# Fitting a minibinder to a mixed surface on BetI

This site on BetI, an HTH-type transcriptional regulator from Pseudomonas, poses an awkward chemical problem. Methionine and leucine side chains lie among arginines and carboxylates, so a binder covering the greasy parts must also accommodate charges of both signs.

Target sequence: MPKVGMQEIRRKQLVEATLTLIGEQGMAGTSMAQVSARAGLANGIVHHYFSDKNALLEATLRELNKRINAEIFARLRMSATPAERVLAFVDGNVSALNLTRDNVAAWLAFWAQVPQSPKLQRVQNIVARRSHSLLFHALSKSMDKATAHSKAQMIAIFIDGLWLRAAVDCNPDTIDDSRRLAYEFLNNVLGYDLEA

Starting 88-residue binder: MSLKKLKTPSEQLILFVSKIEEVLVKHPELSKDFKEEAEKIEKEGVSAEEALKKYKKFIEEQIEKYKGSEDLKKAVEEIYEYLKKLQS

Structure prediction before any mutation:
């Protein structure tokens, strides 16, 4: 077995354990020792990979962002028109595989730390700029740049709002309704004809 | 402002995949067969229109496969009815 492959597996195990624990008991209730134990790894192994909880949270959110992007990219590969690219972005973000109890709890924990962490602010800025760029460029194909900019902001804020509400409502109906609400939003803002 | 008329096969495929994911999260027993079929279709590199035809045939087979389980049959039928609605 390659040594590099085992380290990657253990990092992913720790990230998965962190997601689960944050979903069950919140960020404040999650310790590095609990993460190691949940991952089925020896106590202290987590410190070989992560210096502290914020480093672990950062790595967890970078992995979540990769998964969110993977669903977006899968849908972009299906898309041919600018309108379908906007749909791909929104639909990927609210995918049932991404918009889950554990993932929204982790994102809420991330947002709570962003004001106090330059590293996490940098991650947030990258995510926001990439989201805006994708939406803006697609929307600019069918409207003027000022309108495209405004609607790209509205769509990104709406998605963030769905994630925030799912995290704070603690109501499975909030998550279950998210795809329908996202489609209704796109219909109202862009004149699409989507049905969940 | 609202100029929506016809749905393209690509739009239909995107919406359909999202519906499948929604159902699979609630019924993980279906996941293995659906993931295998999705990988098969992706490897073939077919058009969105052909992908939808292959999914339709697959869904019909899944309805028959799970006819002995009311919950799973209804879940697969929900996917099938959504596809019909997308294409109507």
């Amino acid at each position: 077995m390659p040594k590099v492959g085992m380290q990657e597996i253990r990092r992913k195990q720790l990230v998965e354990a962190t997601l689960t624990l944050i979903g069950e008991q919140g960020m404040a209730g999650t310790s590095m020792a609990q993460v190691s134990a949940r991952a089925g790894l020896a106590n202290g192994i987590v410190h070989h990979y992560f210096s502290d909880k914020n480093a672990l949270l950062e790595a967890t959110l970078r992995e979540l962002n990769k998964r969110i992007n993977a669903e977006i990219f899968a849908r972009l590969r299906m898309s041919a028109t600018p309108a379908e690219r906007v749909l791909a972005f929104v639909d990927g973000n609210v995918s049932a595989l991404n918009l889950t109890r554990d993932n929204v709890a982790a994102w809420l924990a991330f947002w709570a730390q962003v004001p106090q962490s330059p590293k996490l602010q940098r991650v947030q800025n990258i995510v926001a700029r990439r989201s805006h760029s994708l939406l803006f460029h697609a929307l600019s194909k069918s409207m003027d740049k000022a309108t495209a900019h405004s609607k790209a902001q509205m769509i990104a804020i709406f998605i963030d709002g769905l994630w925030l509400r799912a995290a704070v409502d603690c109501n499975p109906d909030t998550i279950d309704d998210s795809r329908r609400l996202a489609y209704e939003f796109l219909n109202n803002v862009l004149g699409y004809d989507l049905e969940a | 402002m609202s100029l929506k008329k016809l749905k393209t096969p690509s739009e239909q495929l995107i919406l359909f995949v999202s519906k499948i994911e929604e159902v699979l999260v609630k019924h993980p027993e279906l996941s293995k067969d659906f993931k295998e079929e999705a990988e098969k279709i992706e490897k073939e590199g077919v058009s969105a229109e052909e992908a939808l035809k292959k999914y339709k045939k697959f869904i019909e087979e899944q309805i028959e496969k799970y006819k002995g389980s009311e919950d799973l049959k209804k879940a697969v039928e929900e996917i099938y009815e959504y596809l019909k609605k997308l294409q109507s």

Every complex here is a computer model, and every outcome is predicted rather than measured. Each mutant is built on, and compared with, the incumbent, the best design so far. Residues belong to the binder unless marked as the target's or BetI's.

## K4F/S10G

K4 in helix 1 grazes BetI's C-terminal loop, and S10 in helix 2 hydrogen-bonds to target M78's backbone. Does K4F/S10G bind less well than the start?

Prediction: No, about as well, so the start stays. F4 rests against target S142, L190 and Y192, while G10 loses the hydrogen bond. The effects may cancel.

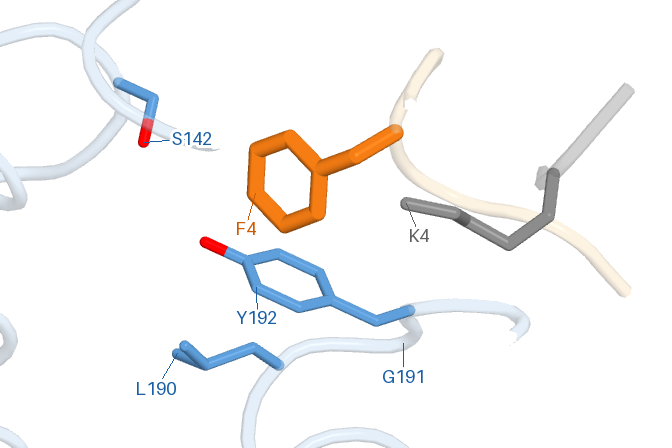
K4F beside target S142, L190 and Y192, with the old side chain gray, the new orange and target residues blue. These views use one predicted model apiece and draw its polar contacts as dashes; the text counts only contacts that most of the models share.

## L13V/S18E

Along helix 2, L13 touches target M78, while S18 hydrogen-bonds to target R75 and D91. Does L13V/S18E make a weaker binder?

Prediction: Yes, far weaker, with no reliable docking. Glutamate probably crowds the serine's space and repels BetI's D91, though V13 may contribute.

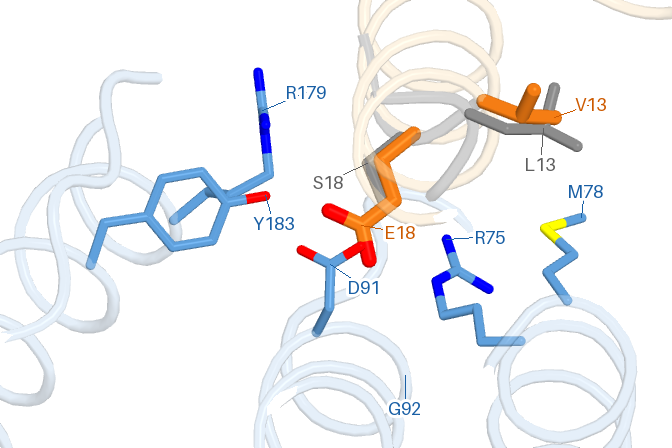
L13V/S18E overlaid on the incumbent's pose near target R75, M78 and D91.

## S2N/L13F

S2, near the N-terminus, brushes target G191, and L13 leans on target M78. Would S2N/L13F be expected to raise or lower binding?

Prediction: Likely neither, and the start stays. F13 keeps the contact with target M78 while I14 loses it, suggesting an even trade in packing.

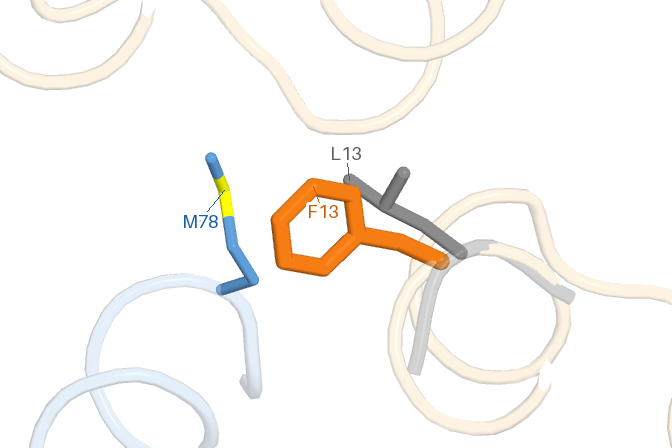
L13F beside target M78.

## L15R/S18D

L15 in helix 2 nestles among target L87, Y183 and L194, and S18 bridges target R75 and D91. Gain, loss or no change from L15R/S18D?

Prediction: A large loss, with no convincing complex. Burying arginine among hydrophobic groups could be responsible, as could placing aspartate beside target D91.

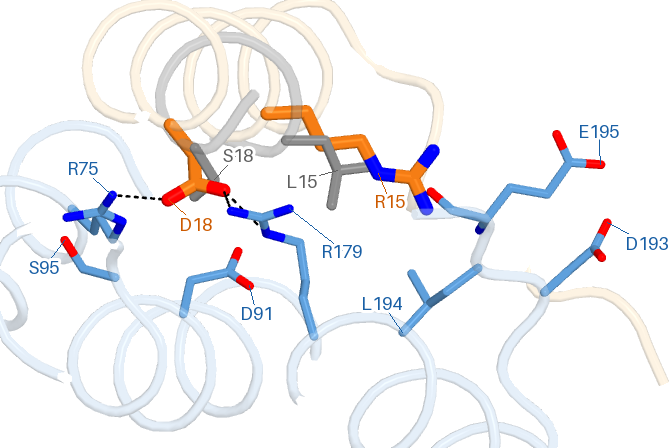
L15R/S18D near target R75, D91, R179 and L194.

## E21L/K26Q

E21 in helix 2 forms a salt bridge with target R75 and a hydrogen bond with target S95, close to BetI's acidic E71. K26 skims target D176. Would E21L/K26Q be a step backward?

Prediction: Yes, binding worsens greatly, and the pose becomes uncertain. Leucine cannot make those polar contacts, a plausible cause.

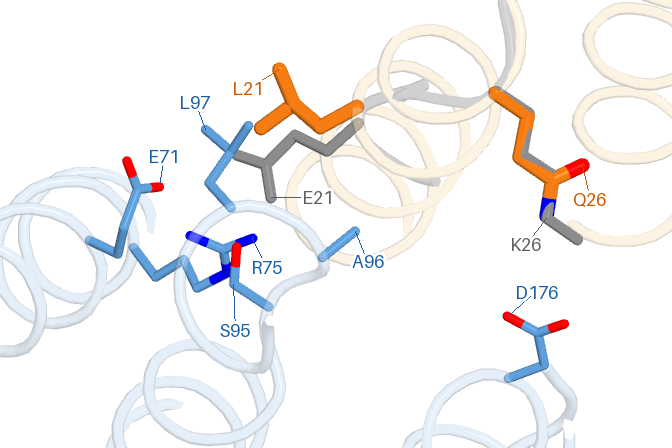
E21L/K26Q overlaid on the incumbent's pose near target R75, S95 and D176.

## E21Q/L24V

E21 sits among target E71, R75 and S95, while L24, also in helix 2, has no lasting target contact. Does E21Q/L24V bind less well than the incumbent?

Prediction: Yes, far less well, with no dependable pose to explain why. Valine suits helices less than leucine does and might unsettle the fold, but this pair cannot separate the changes.

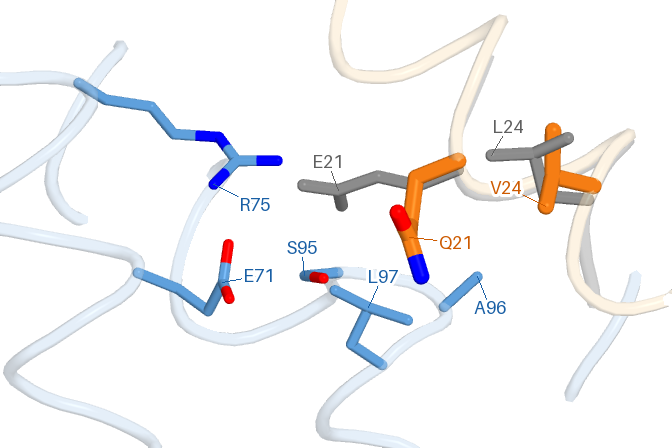
E21Q/L24V overlaid on the incumbent's pose near target E71, R75 and S95.

## L13F/E21Q

L13 contacts target M78, and E21 faces both R75 and E71 on BetI. Does L13F/E21Q make a weaker binder?

Prediction: No, a stronger one, which becomes the incumbent. F13 still meets target M78, and Q21 hydrogen-bonds to target E71, R75 and S95. An amide both donates and accepts hydrogen bonds, plausibly replacing repulsion with attraction. That casts suspicion on L24V in the previous mutant.

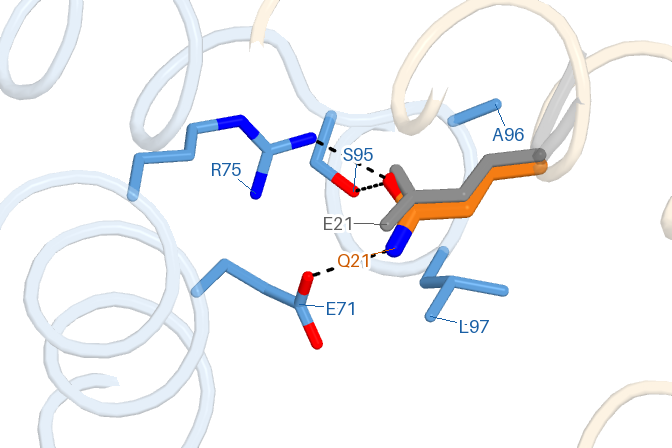
E21Q among target E71, R75 and S95.

## S10F/Q21I

S10 holds target M78's backbone, while Q21 bonds to target E71, R75 and S95. Should S10F/Q21I raise or lower binding?

Prediction: Most likely lower it sharply, leaving no credible pose. Neither new side chain can hydrogen-bond, and phenylalanine may be too bulky here.

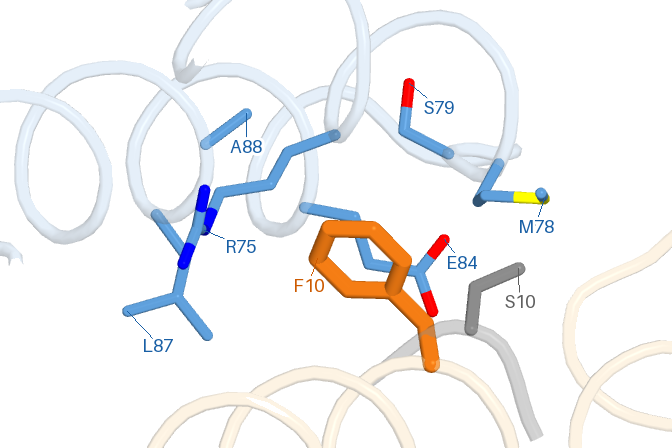
S10F near target M78, S79 and E84.

## T8D

T8, in the loop before helix 2, hydrogen-bonds to target E84. Gain, loss or no change from T8D?

Prediction: A large loss, with docking uncertain. Aspartate replaces a hydrogen-bond donor with a negative charge, which probably repels the target's carboxylate.

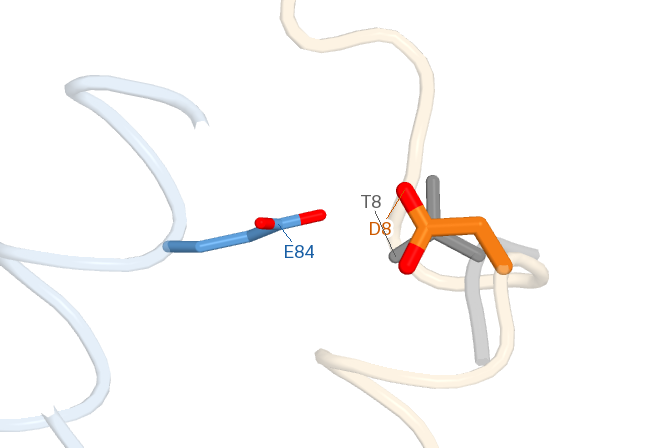
T8D overlaid on the incumbent's pose beside target E84.

## E11A

E11, early in helix 2, makes only glancing contact with target E84, L87, D193 and L194. Would E11A be a step backward?

Prediction: No, a step forward, and the change is kept. Both A11 and L6 now settle against target E84. Removing a carboxylate near two target acids probably eases repulsion, and the small methyl group allows a close fit.

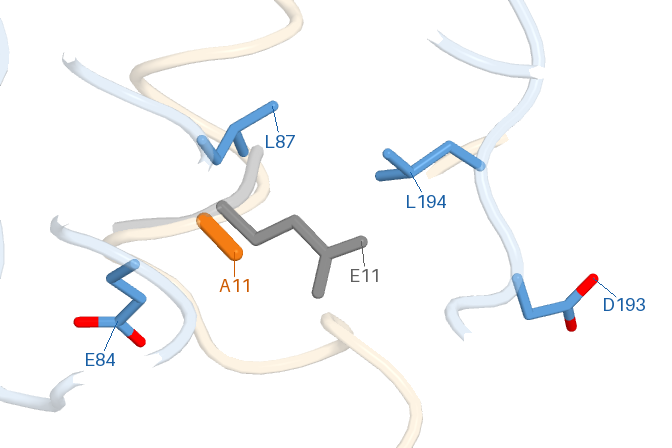
E11A near target E84, L87, D193 and L194.

## E42L/Y82G

E42 in helix 3 pairs with target R77. Y82 in helix 5 bonds to target E195's backbone and touches target A196. Does E42L/Y82G bind less well?

Prediction: No, about as well, so the incumbent stays. G82 loses contact, but L42 meets target A74 and makes a backbone hydrogen bond with target R77. These outlying contacts seem exchangeable.

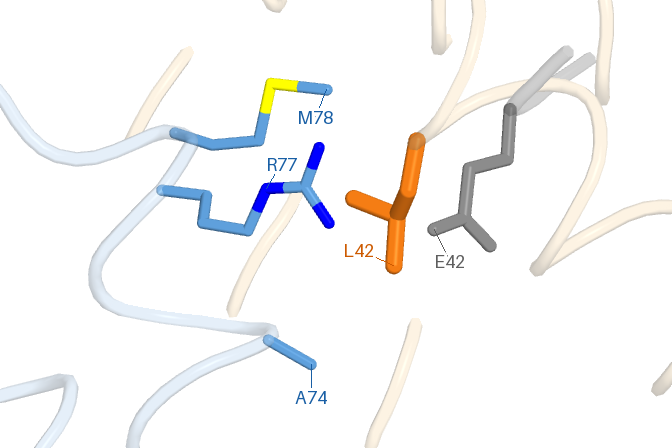
E42L near target A74, R77 and M78.

## Q21W

Q21 hydrogen-bonds to target E71, R75 and S95 and lies against target L97. Does Q21W make a weaker binder?

Prediction: Yes, weaker. Tryptophan keeps only the contact with target L97, and its greater surface apparently cannot repay the lost hydrogen bonds.

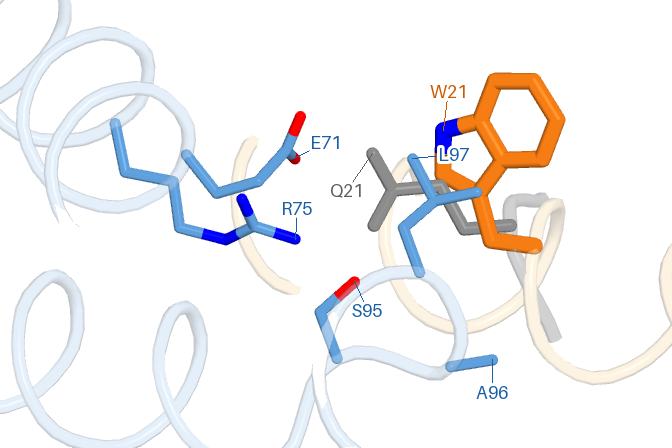
Q21W among target E71, R75, S95 and L97.

## K19T/E22G

In helix 2, K19 lies near the similarly charged target R179, with which E22 forms a salt bridge. Would K19T/E22G be expected to raise or lower binding?

Prediction: Lower it, most likely. T19 gains a hydrogen bond to target R179, but G22 merely brushes target A96. Losing the salt bridge and putting flexible glycine in a helix probably outweigh that gain.

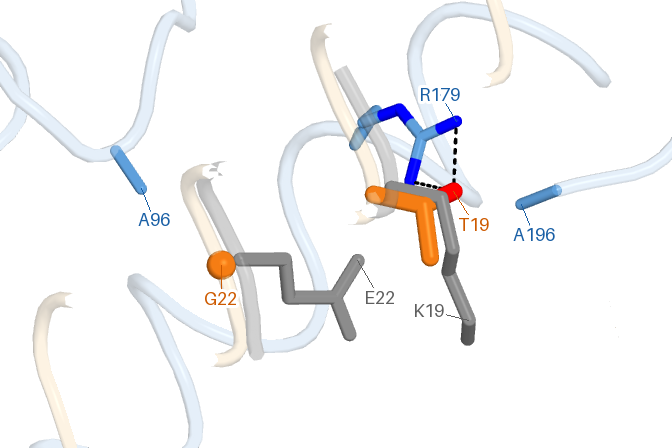
K19T/E22G near target A96 and R179.

## A11S/Q21E

A11 rests on target E84, and Q21 bonds to target E71, R75 and S95. Gain, loss or no change from A11S/Q21E?

Prediction: Loss. S11 keeps alanine's contact, while E21 regains the salt bridge to target R75 but again faces target E71. That repulsion is a likely cost, though serine may share the blame.

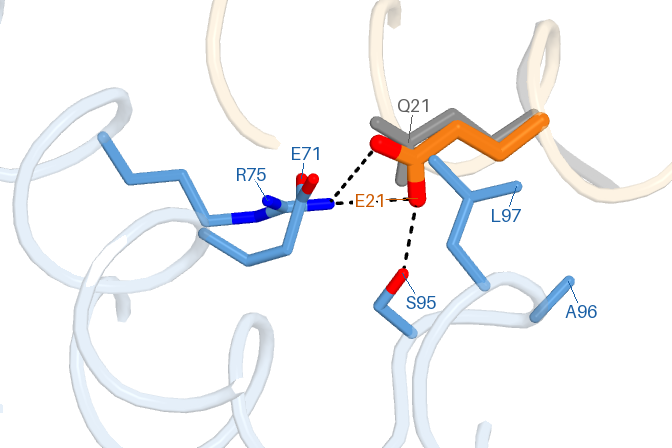
Q21E among target E71, R75 and S95.

## S18K

S18 bonds to target R75 and D91 while touching target R179. Would S18K be a step backward?

Prediction: Yes, binding worsens greatly, with no trustworthy pose. Lysine is long and positive in a spot flanked by arginines. Mutants with acids here also fare badly, suggesting a need for something small and neutral.

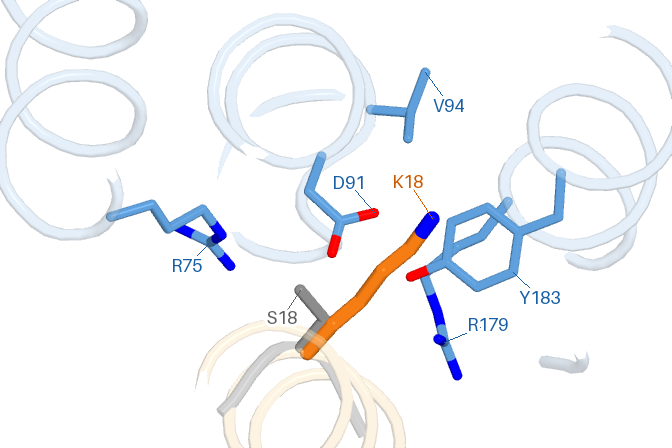
S18K overlaid on the incumbent's pose near target R75, D91 and R179.

## F13L/F16L

F13 touches target M78, while its helix 2 neighbor F16 has no consistent target contact. Does F13L/F16L bind less well than the incumbent?

Prediction: No, it binds better and takes over. L13, I14 and V17 now all meet target M78. The slimmer leucine may let its neighbors close in, or L16 may help indirectly through the fold.

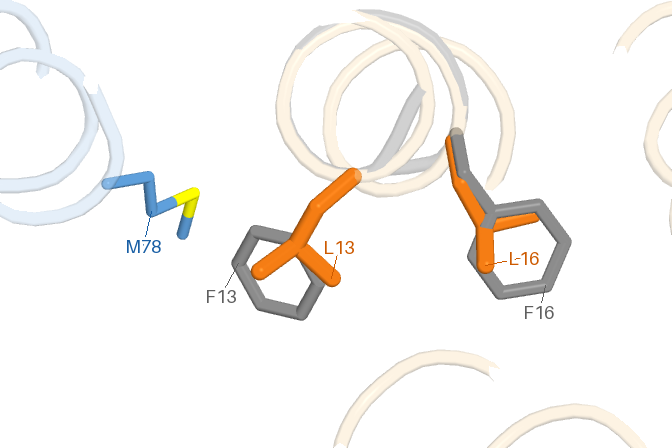
F13L/F16L with target M78.

## A11Q/E22G

A11 sits against target E84, and E22 pairs with target R179. Does A11Q/E22G make a weaker binder?

Prediction: Yes, weaker. Q11 only grazes BetI, L6 loses target A83, E84 and L194, and the salt bridge disappears. Glutamine may push the surfaces apart, although E22G could also explain the loss.

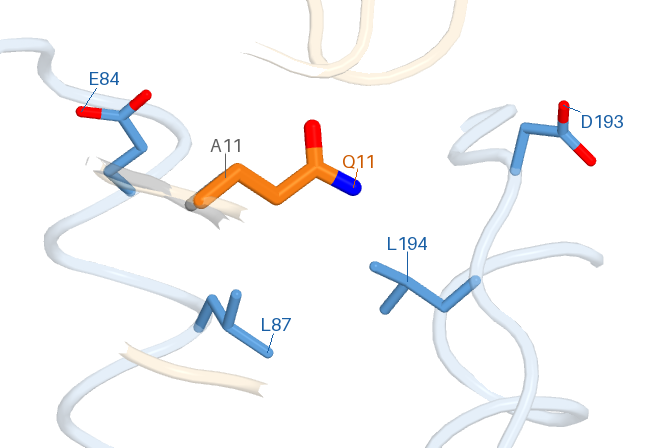
A11Q near target E84, L87, D193 and L194.

## I14F/K19D

I14 in helix 2 fits among target R75, M78, S79 and L87, and K19 lies near target R179. Should I14F/K19D raise or lower binding?

Prediction: Most likely lower it greatly. F14 swaps target S79 for target E84, and D19 hardly reaches target R179. The ring may fit poorly, but the contacts alone do not explain so large a drop.

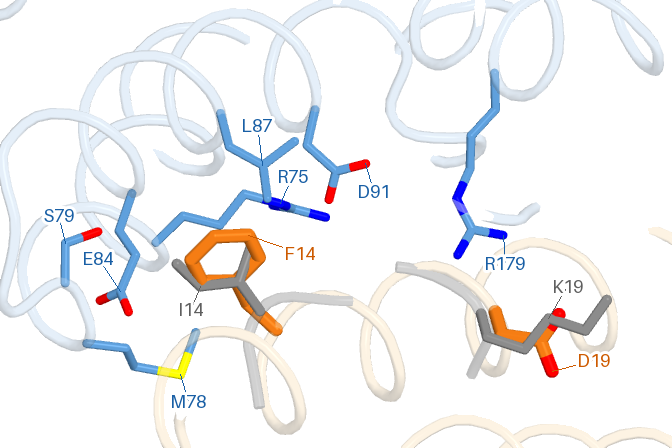
I14F/K19D near target R75, M78, L87 and R179.

## The design with E11A/F16L/E21Q

The best design carries E11A/F16L/E21Q, with position 13 back at leucine, and is predicted to bind far better than the start.

Final sequence: MSLKKLKTPSAQLILLVSKIQEVLVKHPELSKDFKEEAEKIEKEGVSAEEALKKYKKFIEEQIEKYKGSEDLKKAVEEIYEYLKKLQS

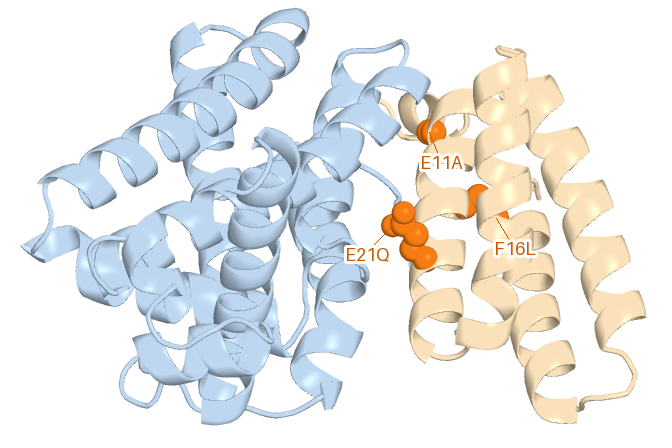
The final complex, with BetI pale blue, the binder pale orange and the E11A/F16L/E21Q side chains as orange spheres.

## What BetI wants from a binder

The predictions favor an interface carried by helix 2. Aliphatic L13, I14 and V17 surround target M78, while L15 covers target L87, Y183 and L194. Beside target E84, the models prefer a hydrogen-bond donor at position 8 and a small, uncharged residue at 11. Further along, they favor compact serine at 18, glutamine at 21 to satisfy target E71, R75 and S95 together, and glutamate at 22 to pair with target R179.

The predictions argue against acids at 8 and 11, charge at 18 and hydrophobic residues at 21. On the less direct evidence of paired changes, they also disfavor aromatic bulk at 10 or 14, arginine at 15, glycine at 22 and valine at 24.